# A minibinder for a DUF6699 protein from Pholiota conissans

The starting design was a 92-residue minibinder that lay with its third helix across the target, a DUF6699 domain-containing protein from Pholiota conissans.

Target sequence: MDPPSAISRHHQSISSRAWKEAATSPPLPRISITIANFPWKFDVYASNGSYVTFEDVINKIYSSLRKNITGEDFATVSSSDQNRATRAYEQRYRRQRSKVAYDDEKRKGMKRVDFLMGYTRFGGLYNNSRSSDQWQLSIT

Starting design: MSLKEFLKRADGSLVMGAVDKKGNLKLIFKDSKGNYYAIFYDKKKKTASFKKFKSKKEAMAFLGLDESTPDNRLAALLQLYQIQEEEEEEEQ

Predicted complex (target, then binder):
């Protein structure tokens, strides 16, 4: 797995310094990120051994969202949420622009990102708790 | 100049970031000479606006931000990553 190089390739237009800067103030060795009504947390650890960077967060979020779900994951949520996640999955593979991409994406099955119910645009990251390491990500 | 082209040539640090309720991206970039670039990316129009200032406070004011606005560089970089992926898909 090579997430940092994939991120670097997509973001070569941004200074590597910006991606290596601390994601929080003060810098922290670990943060936890949650999304409202989303079953999985993102536990982000410092790859530099000292503090969590923006690159660490981005890598963790995207690698986590691409994971397939289990039958238990699916069964744990309400039937309404099951239907909404299934629609998100269907829309995701139906948006592919080639038959190869369509078939490939459909064959992979449901991923955690489908449990965002089709909301995949990041809105903001907020700390509304007393704990400095607990963050909530807004999705729209 | 596109946001992609600006970021490709930039030398410096991202010192402020925010994403508004409509998904628009607000960035302040400090170059090596101490200038502050206020950057507004309109999500709907897919266009970026740039303006140079001598202080961070002026750049923030231009973007409608103030000292009470939380620094949300993380959200801004996440949104920027998504914008760049969408542009790459359109370019094939």
């Amino acid at each position: 797995m090579d997430p940092p190089s994939a991120i670097s390739r997509h973001h070569q237009s941004i200074s590597s310094r910006a991606w290596k800067e601390a994601a929080t103030s003060p810098p922290l060795p670990r943060i936890s990120i949650t999304i409202a009504n989303f079953p999985w947390k993102f536990d982000v650890y410092a790859s530099n051994g000292s503090y969590v960077t923006f690159e660490d967060v981005i890598n963790k979020i995207y690698s986590s969202l691409r994971k397939n779900i289990t039958g238990e994951d699916f069964a744990t949520v309400s039937s309404s949420d099951q239907n909404r996640a299934t629609r998100a999955y269907e829309q995701r593979y139906r948006r592919q622009r080639s038959k190869v991409a369509y078939d490939d994406e459909k064959r992979k099955g449901m991923k955690r990102v489908d449990f965002l119910m089709g909301y995949t645009r990041f809105g903001g990251l907020y700390n509304n708790s007393r704990s400095s390491d607990q963050w909530q990500l807004s999705i729209t | 100049m596109s946001l992609k082209e600006f970021l490709k040539r930039a030398d410096g640090s991202l010192v402020m970031g925010a994403v508004d309720k409509k998904g628009n991206l607000k960035l302040i970039f400090k170059d090596s000479k101490g200038n502050y670039y206020a950057i507004f990316y309109d999500k709907k129009k897919k266009t970026a606006s740039f303006k140079k200032f001598k202080s961070k406070k002026e750049a923030m004011a231009f973007l409608g931000l103030d000292e009470s606005t939380p620094d949300n560089r993380l959200a801004a970089l996440l949104q920027l990553y998504q914008i760049q992926e969408e542009e790459e898909e359109e370019e094939q």

On that helix, L74, L77, L78 and Y81 faced a hydrophobic surface that included target W19, F54, I58 and F122. Nearby, binder R73 and E85 formed salt bridges with target E21 and R66, respectively. All structures were computed, and each effect reflects a model's rating of the interface, not a measurement. Every variant was made from the parent sequence, meaning the best binder design so far.

## The face of helix 3

The variant L74K/L78A replaced L74, which touched target F54, V57 and L125, and L78, which touched target I58, I61, Y62, F122 and L137. It ranked far worse and could not be placed reliably on the target. Burying a charge and leaving a cavity are both plausible causes, though their effects were not separated.

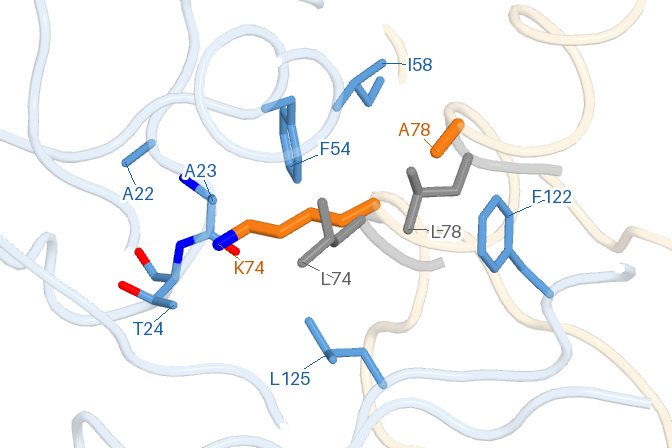
L74K/L78A laid onto the parent's pose near target F54, I58, F122 and L125, with old side chains gray, new ones orange and target residues blue. Each close-up shows one of several predicted models, with close polar atoms joined by dashes; the text counts only contacts that most of the models share.

Q84H replaced a glutamine hydrogen-bonded to target S13. It was predicted to be neutral and was not kept. Histidine only grazed that serine, suggesting that the bond contributed little.

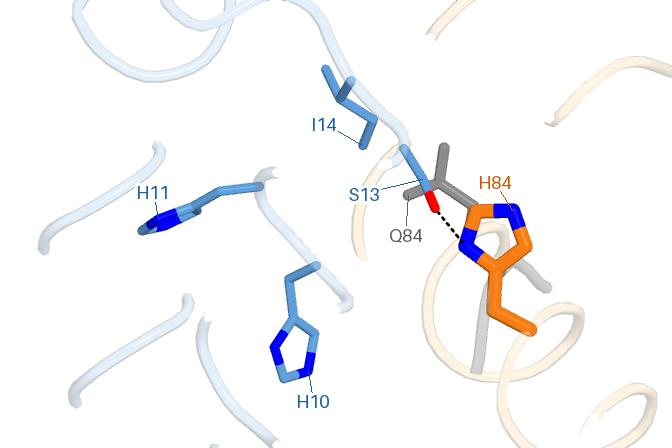
Q84H beside target H10, H11, S13 and I14.

In K4R/G12A/L77F, the old lysine and glycine had brushed target S13 and S15, respectively, while the leucine lay against target W19 and F54. A large predicted gain made this the parent sequence. The binder shifted, F77 additionally reached target I14 and I58, and A12 made a backbone hydrogen bond to target R17, while R4 stayed peripheral. The aromatic ring may have filled the hydrophobic surface better, but no mutation can be credited alone.

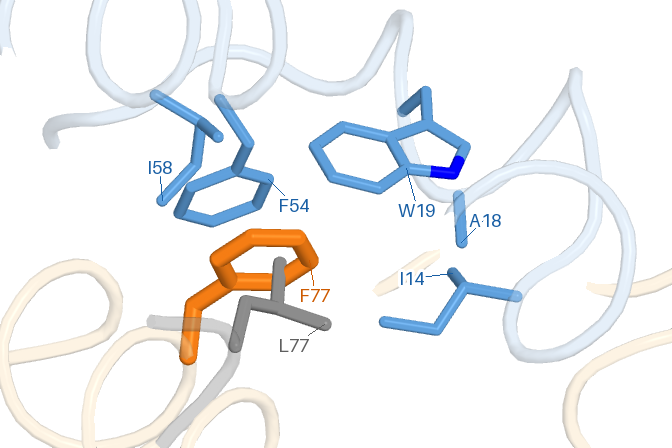
L77F among target I14, A18, W19, F54 and I58.

## The rim and outlying positions

E86D shortened a helix 3 side chain that formed a salt bridge with target R121. The variant ranked better and was carried forward. The bridge persisted, while binder R73 gained a hydrogen bond to the target A22 backbone and Y81 reached target F122. The shorter acid may have let the helix settle more snugly.

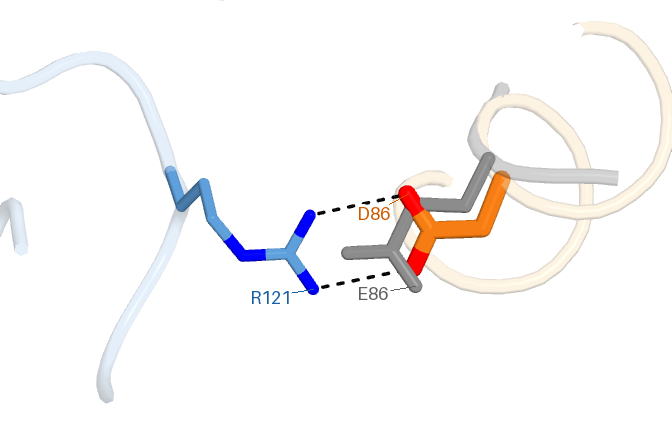
E86D beside target R121.

S32K altered a loop residue with no lasting target contact. The ranking hardly moved, and serine was retained. Lysine likewise found no partner, probably because it lay too far away.

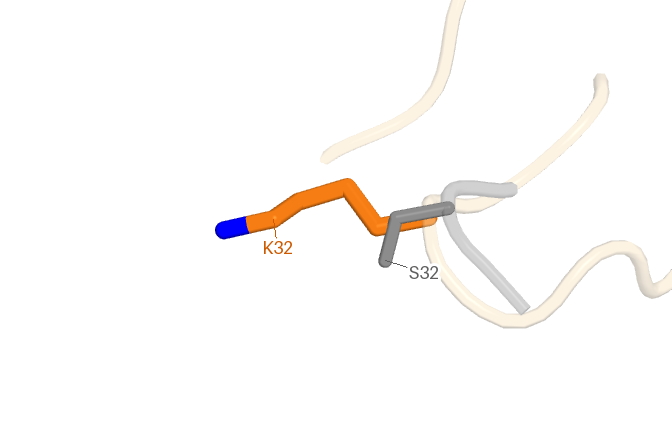
S32K, with no target residue close enough to draw.

Q84L/E90A replaced Q84, which touched target H11 and hydrogen-bonded to target S13, and E90, which had no stable partner. The pair was predicted to be beneficial and entered the parent sequence. L84 rested against target S13 and I14, while A90 remained free. Nonpolar contact with the isoleucine is a likely contributor, although removing a charge may also have mattered.

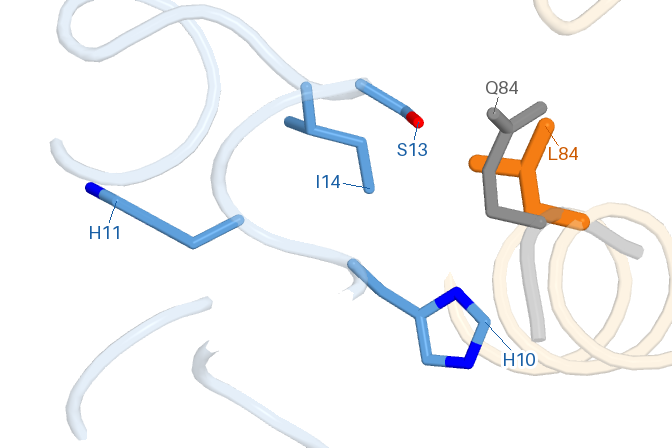
Q84L near target H10, H11, S13 and I14.

## Along the target's loops

R73N removed a helix 3 arginine that hydrogen-bonded to the target A22 backbone and lay along target A23, T24 and F54. The predicted loss was large. Asparagine kept only the F54 contact, and neighboring L74 lost its backbone bond to target A23. Arginine's reach and polar tip apparently helped secure this loop.

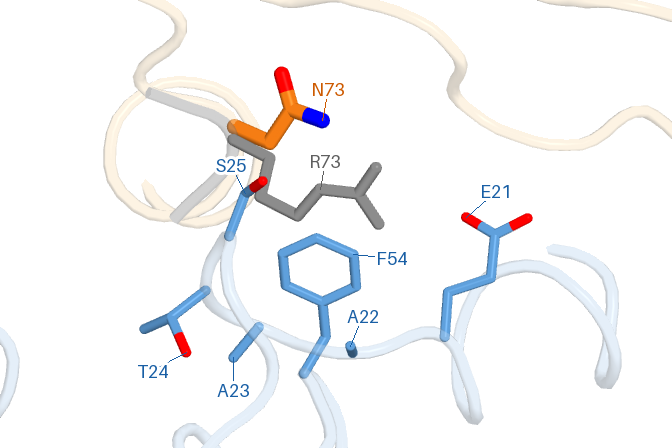
R73N beside target A22, A23, T24 and F54.

R4N/A10I changed helix 1, where R4 skimmed target S13 and A10 made no persistent contact. It ranked better, and both mutations were kept. N4 hydrogen-bonded to target S13, and binder D11 gained a backbone bond to target R17, while I10 stayed off the interface. These contacts do not establish which mutation mattered.

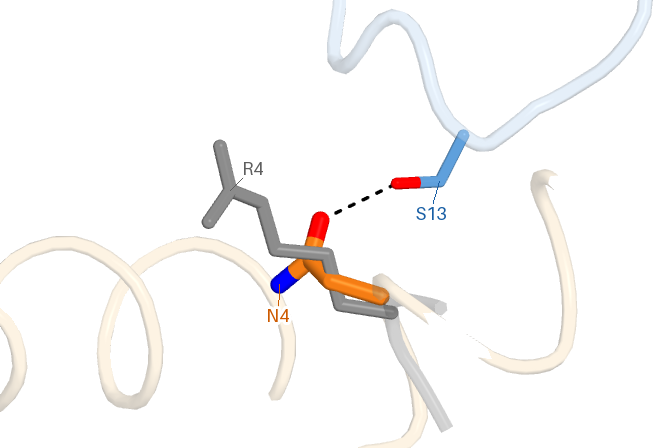
R4N beside target S13.

D11E/L14N/R73M altered loop residue D11, with its bond to target R17, strand residue L14, which touched target F54, and R73, which lay along the target's A22–T24 loop. The combination was predicted to be strongly deleterious. E11 formed a salt bridge with target R17 and N14 hydrogen-bonded to target A18 and E21, but M73 held only target F54. As with R73N, release of the loop was a likely cost, since methionine offers length without a hydrogen-bond donor.

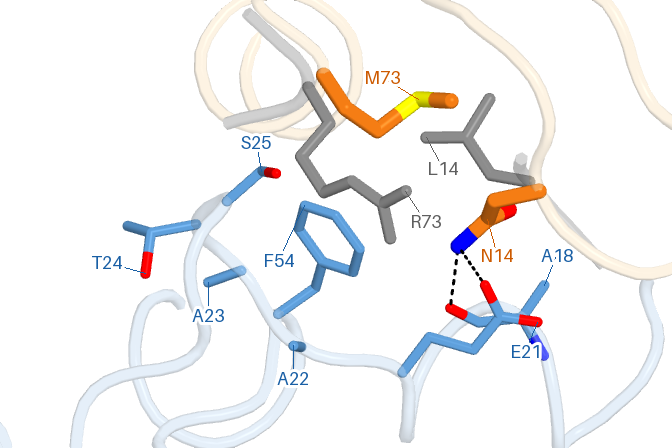
L14N/R73M near target A18, E21, A22, A23 and F54.

## The aromatic patch and the neighboring strand

N4L/Y81L replaced N4, bonded to target S13, and Y81, which contacted target H11, W19, I58, Y62 and F122. The variant ranked about the same and was set aside. L4 lost the hydrogen bond and L81 kept only target W19 and I58. New packing by binder A75, Q79 and L80 may have compensated.

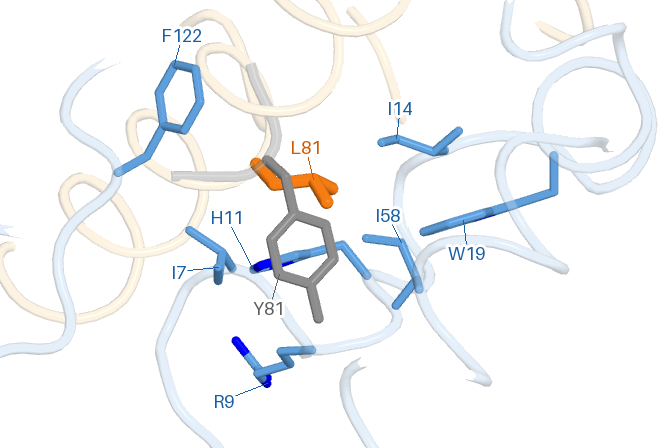
Y81L among target H11, W19, I58 and F122.

Y81F removed just the hydroxyl from the same tyrosine. The predicted effect was neutral, so the parent sequence stood. Phenylalanine lost target H11 but preserved the other packing partners, implying that the hydroxyl was dispensable.

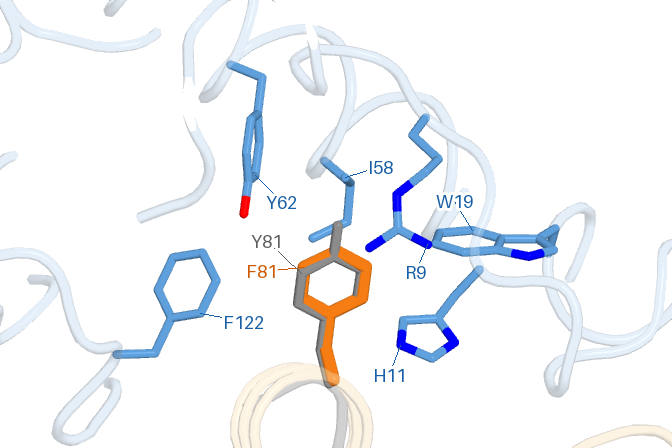
Y81F among target H11, W19, I58, Y62 and F122.

S13V changed a serine in the binder's first strand that hydrogen-bonded to target R17 and touched target E21. Neither a gain nor a loss was predicted, and serine stayed. Valine lay against target R17, A18 and E21, perhaps trading the bond for packing of similar worth.

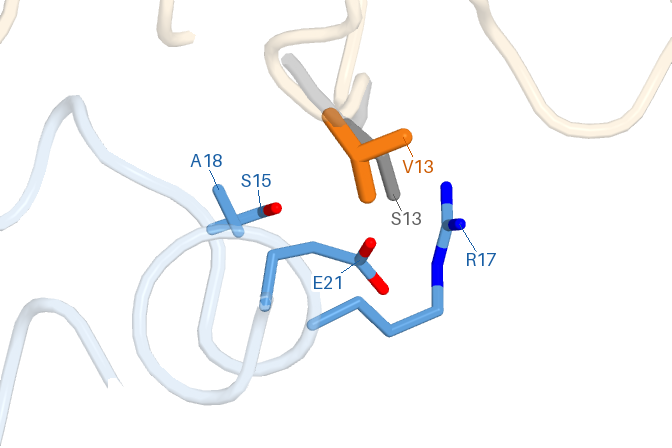
Binder S13V near target S15, R17, A18 and E21.

## The core of helix 3 and its flanks

F77D/E85R replaced F77, seated against target I14, W19 and F54, and E85, which touched target H11. It ranked far worse. No dependable binding arrangement emerged, most plausibly because aspartate is costly to strip of water among nonpolar groups, though the charge reversal at 85 may have contributed.

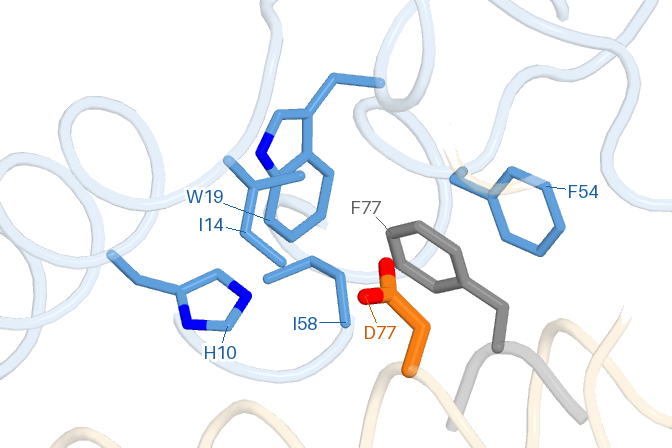
F77D among target I14, W19, F54 and I58.

L74F/F77M/D86N changed L74, which touched target A23, F54, V57 and L125, along with the same F77 and the aspartate paired with target R121. A large predicted loss followed. F74 extended to target T24, I31 and W135, M77 exchanged target I14 for A18, and N86 lost the salt bridge. Crowding, a missing ring or the lost charge could each be responsible.

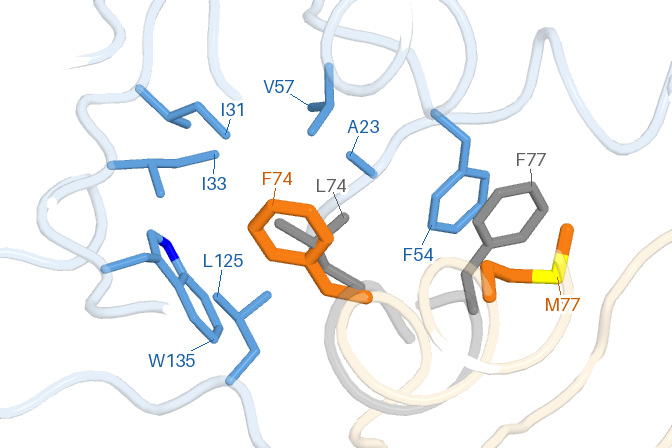
L74F/F77M near target A23, I31, F54, V57, L125 and W135.

Q79L/Y81W replaced Q79, which lightly touched target F122, G123 and G124, and Y81 in its largely aromatic patch. The pair was predicted to be deleterious. L79 met target F122, while W81 reached target A6 and H10 and hydrogen-bonded to target Y62, but gave up H11 and F122. Tryptophan may have been too bulky, although the contacts offer no clear explanation.

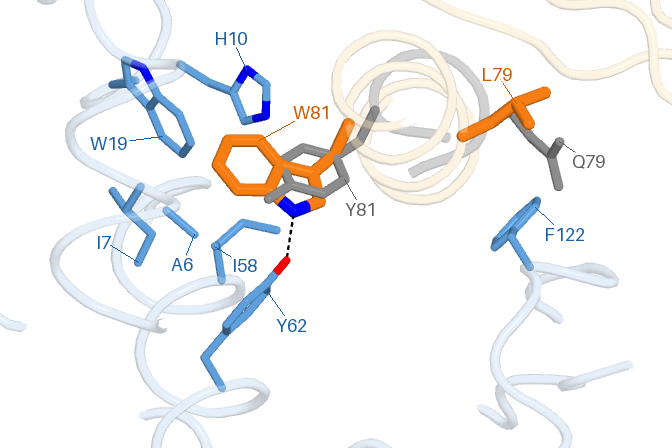
Q79L/Y81W near target A6, H10, W19, I58, Y62 and F122.

A75R enlarged a residue in marginal contact with target L125. It ranked level with the parent sequence and was not adopted. Arginine lay against target L125 and Y126, but binder L78 lost target F122, possibly offsetting the added contact.

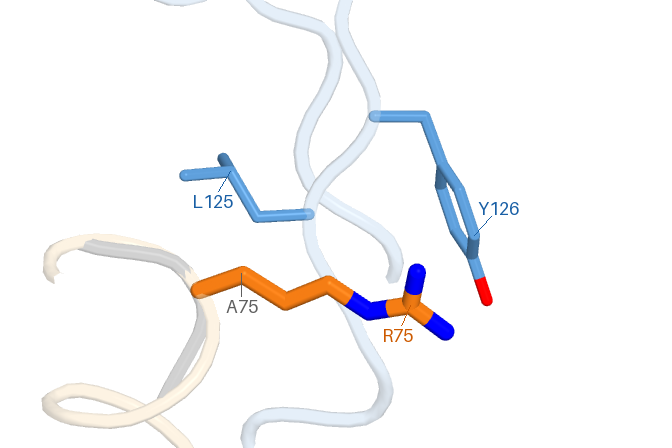
A75R beside target L125 and Y126.

## The whole interface

The best design was the one produced by R4N/A10I. Relative to the start, it carried K4N/A10I/G12A/L77F/Q84L/E86D/E90A and ranked far better, with a confidently predicted interface.

Final design: MSLNEFLKRIDASLVMGAVDKKGNLKLIFKDSKGNYYAIFYDKKKKTASFKKFKSKKEAMAFLGLDESTPDNRLAAFLQLYQILEDEEEAEQ

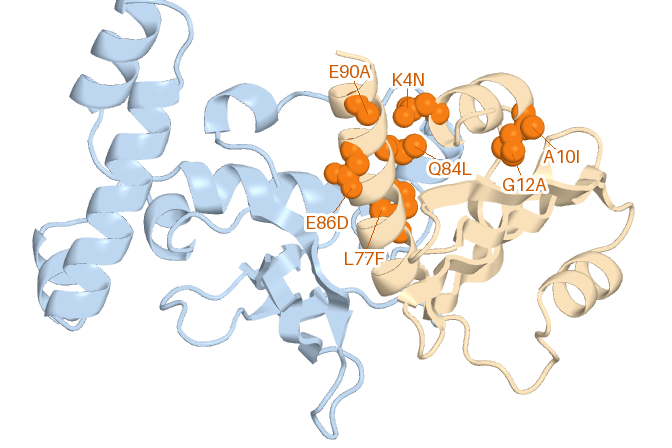
The final complex, with the target pale blue, the binder pale orange and side chains that differ from the start as orange spheres.

The predictions favor a helix that presents nonpolar side chains to target I14, W19, F54, I58, F122 and L125. On the binder, that means leucines at 74 and 78, phenylalanine at 77, tyrosine or phenylalanine at 81, and probably leucine at 84. They also favor a polar anchor on either side of this core: arginine at 73 for the target's A22–T24 loop, and aspartate at 86 for target R121. Binder positions 13, 32 and 75 tolerated the substitutions tried.

The clearest change to avoid is the loss of R73. Variants with several mutations also argue, less directly, against charge at 74 or 77, a small residue at 78, larger rings at 74 or 81, and an uncharged residue at 86. Extra contacts alone did not ensure stronger predicted binding.